The starting design is an antibody Fv modelled against an amidase domain-containing protein, where it sits across a helix near the beginning of the target sequence and a neighbouring loop.

Target sequence: MRYERRQDAAYRAGQLAVTNLQAALALAGLVLPSLSNDGPVGCRGLVRLGGCSTDLANRLAEVIAAGAHALQDR

Starting design: VH: QVQLVQSGAEVKKPGASVKVSCKASGYTFTEFFMHWVRQAPGQGLEWMGNIDPEDGDTNYAEKFKNRVTMTRDTSISTAYMELSRLRSDDTAVYYCARPSYYSLLGYWGQGTLVTVSS VL: DIVMTQSPLSLPVTPGEPASISCRSSQNLRYKDVNDLLEWYLQKPGQSPQLLIYKGSNRASGVPDRFSGSGSGTDFTLKISRVEAEDVGVYYCFQFRKSPPTFGQGTKVEIK

The predicted pose of the binder on its target:
Amino acid sequence: MRYERRQDAAYRAGQLAVTNLQAALALAGLVLPSLSNDGPVGCRGLVRLGGCSTDLANRLAEVIAAGAHALQDR
Amino acid sequence: QVQLVQSGAEVKKPGASVKVSCKASGYTFTEFFMHWVRQAPGQGLEWMGNIDPEDGDTNYAEKFKNRVTMTRDTSISTAYMELSRLRSDDTAVYYCARPSYYSLLGYWGQGTLVTVSS
Amino acid sequence: DIVMTQSPLSLPVTPGEPASISCRSSQNLRYKDVNDLLEWYLQKPGQSPQLLIYKGSNRASGVPDRFSGSGSGTDFTLKISRVEAEDVGVYYCFQFRKSPPTFGQGTKVEIK
Repeated sequence: MRYERRQDAAYRAGQLAVTNLQAALALAGLVLPSLSNDGPVGCRGLVRLGGCSTDLANRLAEVIAAGAHALQDR
Repeated sequence: QVQLVQSGAEVKKPGASVKVSCKASGYTFTEFFMHWVRQAPGQGLEWMGNIDPEDGDTNYAEKFKNRVTMTRDTSISTAYMELSRLRSDDTAVYYCARPSYYSLLGYWGQGTLVTVSS
Repeated sequence: DIVMTQSPLSLPVTPGEPASISCRSSQNLRYKDVNDLLEWYLQKPGQSPQLLIYKGSNRASGVPDRFSGSGSGTDFTLKISRVEAEDVGVYYCFQFRKSPPTFGQGTKVEIK
């Protein structure tokens, strides 16, 4: 019971993280093609970002850097 | 490199307790559960339980619940498994194991032989 | 507890020939129609177990492509397309769909 409840909670946390990442990437016009929550690994929620092109990785770096600068300027 | 290094072999009398250590390196210790699995000589593998090193929460197989205690010390990245009221059929190699990002038991310690004999 | 039943328990092989190991679980290992929470491990003589297959069919990093996993739900198979001498050891299927996680009995693969 407790194990299965923790397993389910870990899965839901992974799904929320995938949803949040997909939404944030979409704002920048980006898609991570291998982003997934491939089910729980026991009781720990983990998300696989997967492989992507070098162009996509560089564009992601630009968006992250711009966001980090914006947070510093607040 | 992920490494799990376990304490050395133990010889115990029936009725005693044993505490096996598992020192982790090469990753953030609190990020992953630590699992304990044992193997009696010539026998298969048996899952005993796990611990979340972040908060110390544990899950034990029912068979061991009243005799096993799993703990950790985050300051030295070390997990512990203590088995009390030892019997001769507790003679086994005891392993610690950590998940990978896709598997439950992705990295294994070298094993610790515990021999229980009168 | 979920019982994991392997067949055969002993598998003598000739190098270069295929090998096949069956694993059946007493309950469905599919988690929320997403993945089978089923893994395969190899324990070579004198060594700790090592992961071969995760989620029923995915090879772990560094595992040769002569190893393949198939099946779903309650019926799983590990195949070695051409057995090599380094493949000797005991093969275990393992589920973590329900507590306690449980192993099959093991299949000892050895050179005949």

Numbering is sequential along each chain. Antibody residues are always labelled heavy or light, and unlabelled residues belong to the target. All structures and changes in binding described here come from computation, not from measurement.

The heavy chain faces the target's arginines: heavy D57 forms salt bridges with R2 and R6, and heavy D52 with R6 and R44. Nearby, heavy L104 and heavy Y101 cover the hydrophobic V41 and L46, respectively. Light Y31 lies between helix and loop, against Q7, Y11 and P40, while light K32 pairs with D8 and light K55 with D38. This design is the first reference, and any design that improves on the reference replaces it.

The first design combines heavy F33Y and heavy Y101R, and computed binding goes down. Heavy F33 rests against R6, C43 and R44, and the tyrosine stays there while hydrogen-bonding to R6. Heavy R101 only grazes L46, which heavy Y102 now covers. A positive charge near an arginine-rich surface may be the liability, though the mutations are not separated.

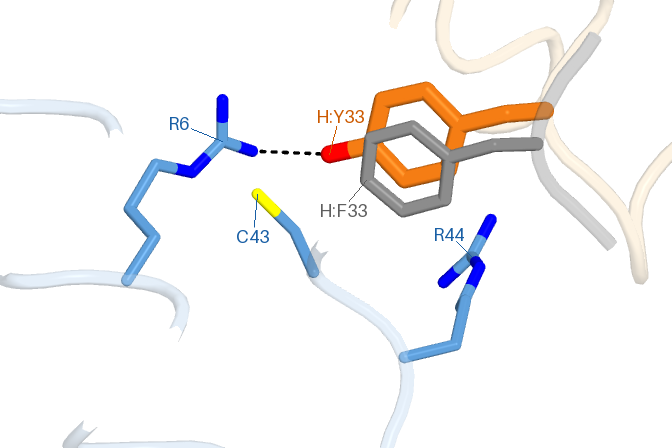
Heavy F33Y beside R6, C43 and R44, with the old side chain in gray, the new one in orange and target residues in blue. Here and below, any dashes link polar atoms that lie close in one sampled model; only those that persist from model to model count as bonds in the text.

Pairing heavy F33Y with heavy L104G also lowers computed binding. The tyrosine again bonds to R6, but glycine has no side chain to replace the leucine against V41. The hydrogen bond from heavy N59 to R2 and the salt bridge from light K32 to D8 disappear too. Uncovering V41 is a plausible cost, although the tyrosine, common to both designs, may contribute.

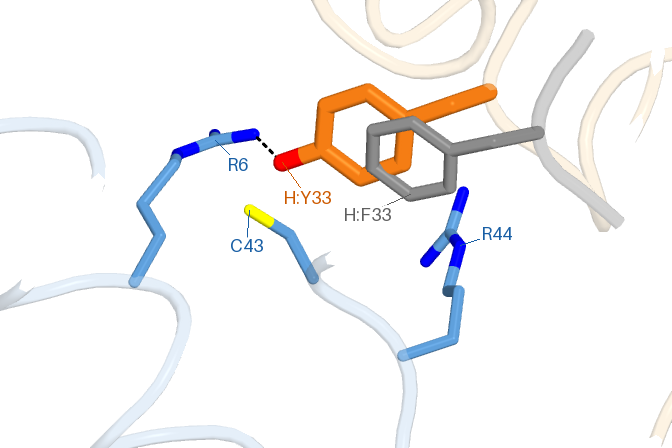
Heavy F33Y with target residues R6, C43 and R44.

With light L37I and light R97Q, computed binding goes down. Both original residues are marginal, light L37 near Q7 and P40 and light R97 near Y3 and Q7. The isoleucine makes no lasting contact, and the glutamine only brushes Q7. Light N35 also loses its hydrogen bond to the D38 backbone, suggesting an indirect effect on the antibody loop.

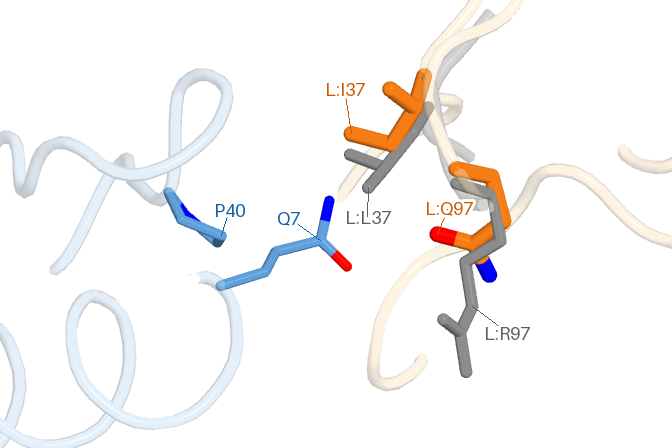
Light R97Q and light L37I with Q7 and P40.

Light Y31H and light S99Y together bring computed binding down. The histidine preserves the original contacts, including a hydrogen bond to D8, and light Y99 still meets Y3 and bonds to E4 through its backbone. The losses lie nearby: light K32 no longer pairs with D8, light V34 leaves Y11, and light N35 releases D38. A substitution can apparently keep its own contacts while unsettling others.

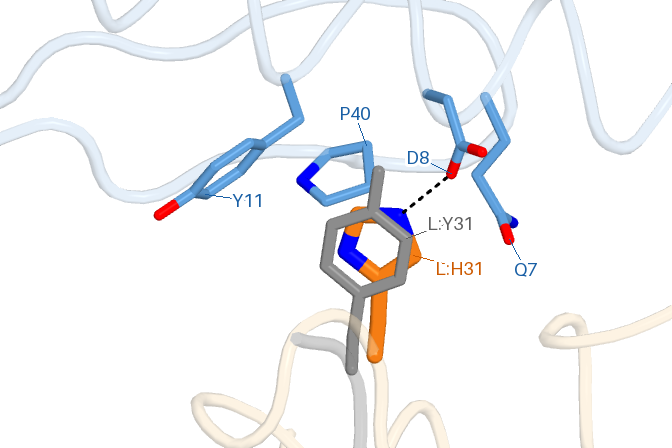
Light Y31H among Q7, D8, Y11 and P40.

The next design carries light Y31W and light K55H, and its computed binding falls. Tryptophan fills the tyrosine's site without bonding to D8, while histidine gives up the lysine's salt bridge and hydrogen bond to D38. New contacts elsewhere with R44, V41 and Y3 seem insufficient to repay these polar losses.

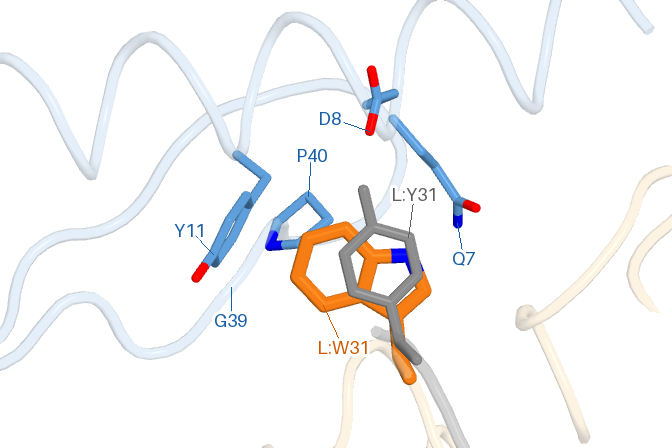
Light Y31W with Q7, D8, Y11, G39 and P40.

Heavy L104F with light Y31L sends computed binding sharply down. The complex cannot be placed reliably, so there are no new contacts to interpret. Enlarging the side chain at V41 and removing the ring and hydroxyl beside Y11 and D8 could each contribute.

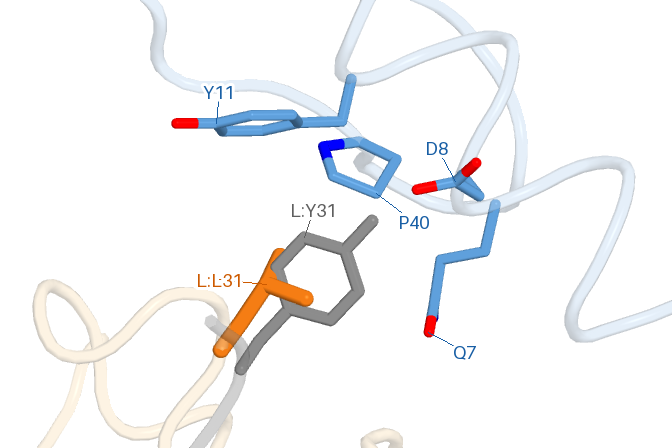
Light Y31L with Q7, D8, Y11 and P40.

When heavy F33M, heavy Y101D and light L37F are combined, computed binding goes up. Light F37 settles against P40, which the leucine only skimmed. Heavy M33 has no persistent contact, heavy D101 largely relinquishes L46, and heavy D52 loses its salt bridges. However, R44 gains a salt bridge with heavy E31 and contact with heavy F32, and the light R97 backbone bonds to Q7. Better filling at P40 and negative charge near R44 may explain the gain, but no mutation can be credited alone. All three enter the new reference.

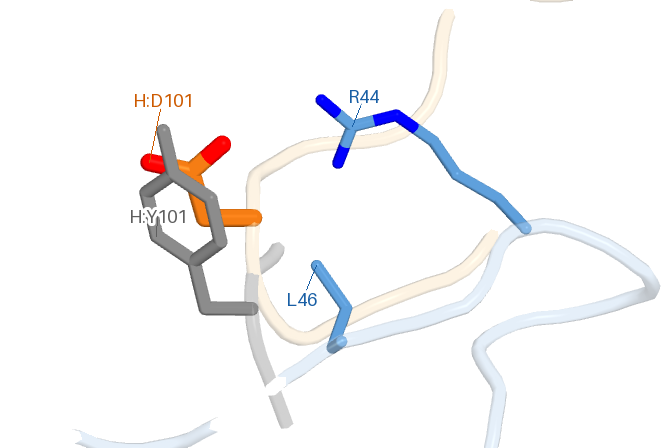
Heavy Y101D beside R44 and L46.

Adding heavy D57L, heavy Y102W and heavy L104K produces a large drop in computed binding. No dependable arrangement of the complex emerges, leaving only chemical inference. Leucine cannot replace the aspartate's salt bridges to R2 and R6, lysine brings charge to hydrophobic V41, and tryptophan adds bulk beside it.

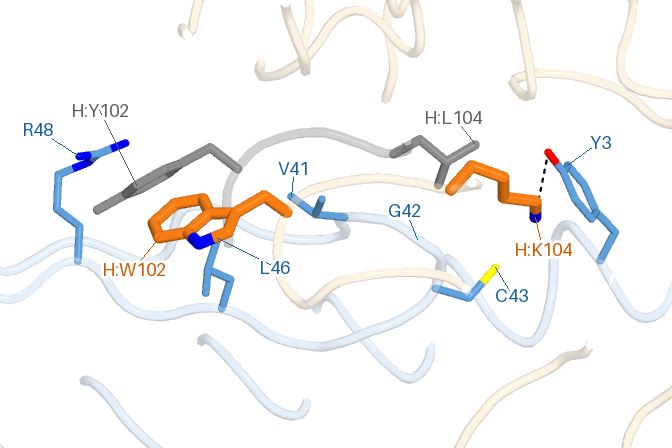
Heavy Y102W and heavy L104K with Y3, V41, G42, C43, L46 and R48.

For heavy Y102K with heavy L104A, computed binding goes down. The lysine, like the tyrosine before it, hardly reaches V41, and the short alanine loses the leucine's close fit there. Light F96 also leaves V41, and heavy E31 loses its salt bridge to R44. Although heavy D52 regains R6, poorer burial of the valine may matter more.

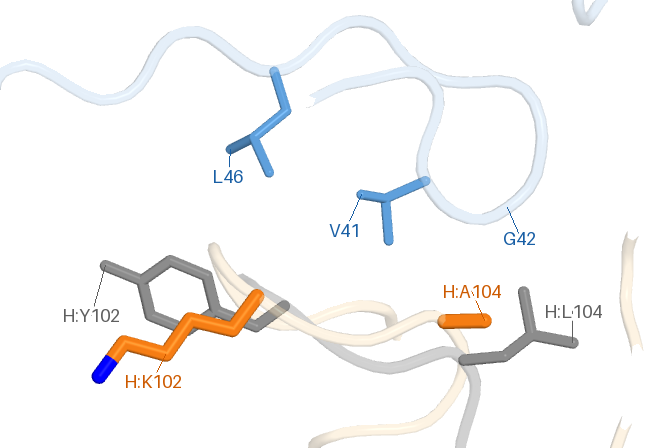
Heavy L104A and heavy Y102K near V41, G42 and L46.

Heavy P99E and light P101L raise computed binding. Both replace prolines that make little or no contact. Heavy E99 forms a salt bridge with R44, which leaves heavy E31 and heavy F32 and gains a hydrogen bond to the heavy S100 backbone. Light L101 lies against Y3, while light K98 and the light S99 backbone engage E4. An acid suits the arginine and a leucine suits the aromatic ring, so either or both may help. The pair is carried forward.

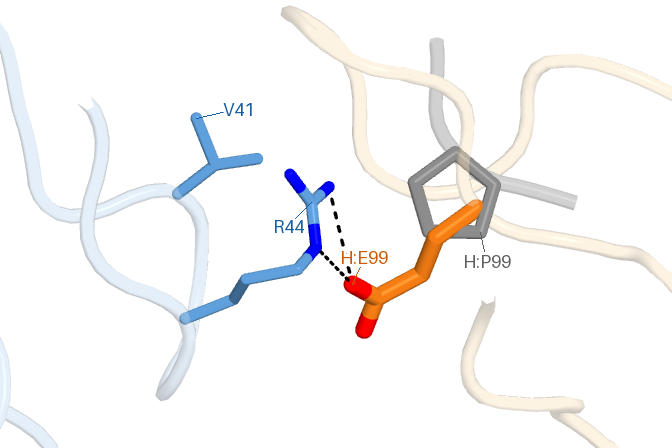
Heavy P99E with V41 and R44.

On this reference, heavy S103T and light V34G take computed binding up again. Their own contacts do not explain it: threonine, like serine, only brushes V41 and R44, and glycine gives up the valine's contact with Y11. Elsewhere, D38 trades its bonds with light N35 and light K55 for a hydrogen bond and close contact with heavy Y102, and heavy F32 returns to R44. The loops may be settling differently. This design becomes the reference.

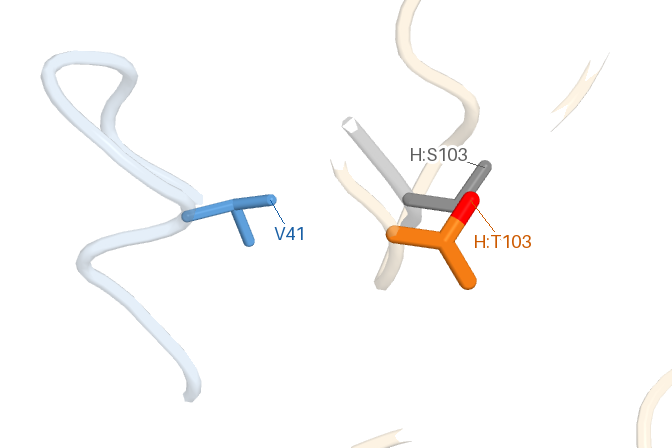
Heavy S103T beside V41.

With heavy L104Y, light N35F and light K98H, computed binding falls steeply. The tyrosine covers V41 and G42 as the leucine does, light F35 remains out of steady contact, and light H98 hydrogen-bonds to E4. Heavy T58 and heavy N59 lose their hydrogen bonds to R6, and light D33 leaves Y11. Other contacts form, however, so the size of the fall is not well explained.

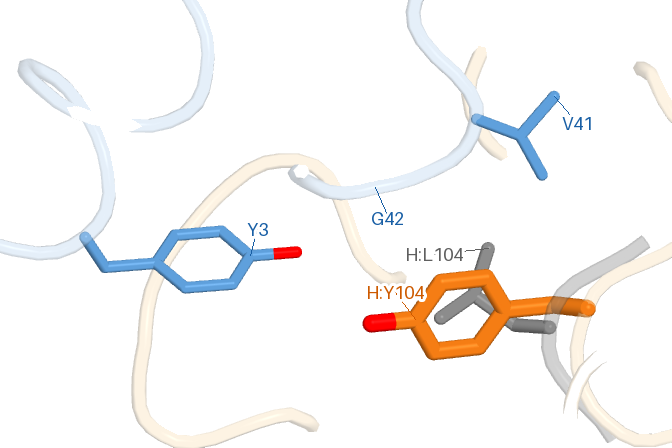
Heavy L104Y with Y3, V41 and G42.

Heavy L104E and light D33N move computed binding down. The asparagine keeps Y11 and adds a hydrogen bond to the G39 backbone, while the glutamate exchanges nonpolar contact with V41 and G42 for a bond to the G42 backbone. Heavy T58 and heavy N59 again release R6. The new bonds probably do not offset these losses and the cost of charge at a hydrophobic patch.

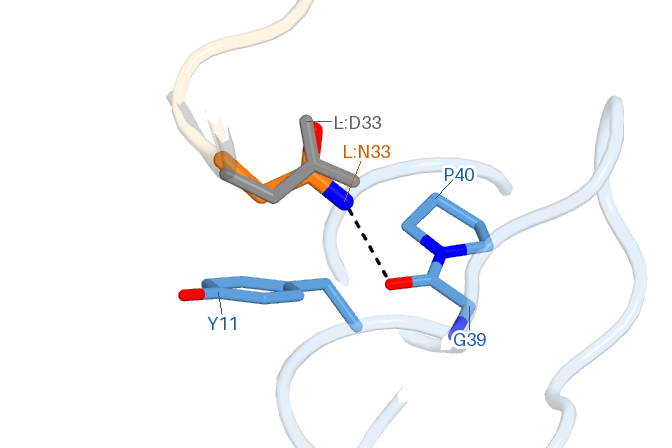
Light D33N with Y11, G39 and P40.

Combining the reversions heavy M33F and heavy D101Y with heavy L104P lowers computed binding. Heavy F33 recovers contact with C43 and R44, and heavy Y101 with L46. The backbone hydrogen bond from heavy D101 to R44 is lost, though, and proline scarcely reaches V41. Since proline may also reshape the loop, the reversions cannot be judged alone.

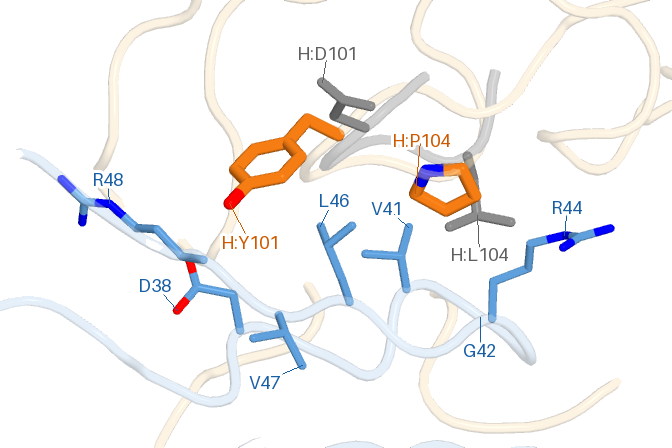
Heavy D101Y and heavy L104P with D38, V41, G42, R44, L46, V47 and R48.

In the design carrying heavy L104F and light F96I, computed binding goes down. Phenylalanine keeps the contact with V41 and G42, and isoleucine keeps the backbone hydrogen bonds to Y3 and Q7. Yet heavy T58 and heavy N59 lose their bonds to R6, and heavy Y102 its bond to D38. Altered side-chain shapes may shift the interface in a way that new contacts, heavy Y102 with R48 and light K55 with D38, do not repair.

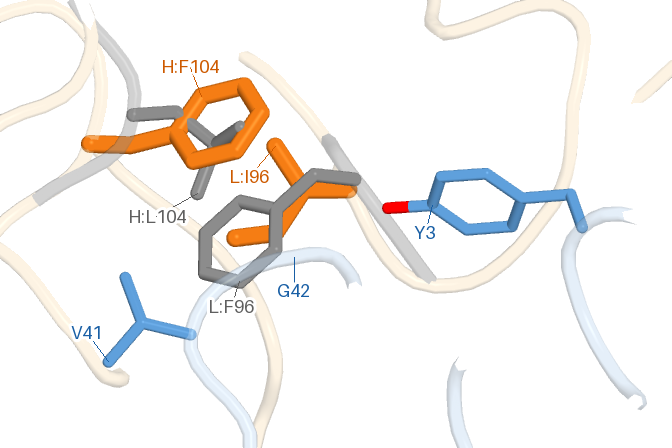
Light F96I and heavy L104F with Y3, V41 and G42.

The best design therefore carries heavy F33M, heavy P99E, heavy Y101D and heavy S103T, with light V34G, light L37F and light P101L. Its computed binding is far above that of the starting design, and its interface is predicted with confidence.

Final design: VH: QVQLVQSGAEVKKPGASVKVSCKASGYTFTEFMMHWVRQAPGQGLEWMGNIDPEDGDTNYAEKFKNRVTMTRDTSISTAYMELSRLRSDDTAVYYCARESDYTLLGYWGQGTLVTVSS VL: DIVMTQSPLSLPVTPGEPASISCRSSQNLRYKDGNDFLEWYLQKPGQSPQLLIYKGSNRASGVPDRFSGSGSGTDFTLKISRVEAEDVGVYYCFQFRKSPLTFGQGTKVEIK

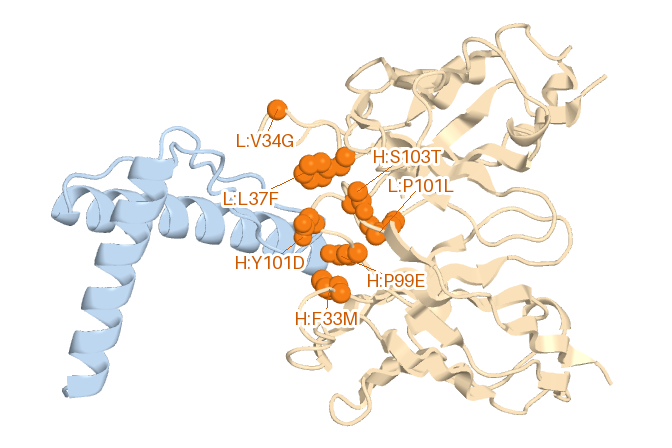
The whole final complex, with the target in pale blue, the antibody in pale orange and side chains that differ from the start as orange spheres.

The predictions favor a binder that meets this target's arginines with acids and backbone hydrogen bonds. Heavy D57 pairs with R2 and R6, supported by heavy T58 and heavy N59, and heavy E99 pairs with R44, supported by the backbones of heavy S100 and heavy D101. Between helix and loop they favor aromatic rings, light Y31 and light F37 against Q7 and P40, with the tyrosine hydroxyl and the positive light K32 serving D8. Heavy Y102 offers a ring and a hydrogen bond to D38, and leucines suit the nonpolar spots, light L101 at Y3 and heavy L104 at V41 and G42.

The predictions disfavor replacing heavy L104, whether with a smaller, aromatic or charged residue, and likewise replacing light Y31 or giving up the bonds from heavy T58 and heavy N59 to the arginines. These changes always come with others, so they are trends rather than isolated effects. Overall, an extra hydrogen bond appears to be a poor trade for disturbing these sites.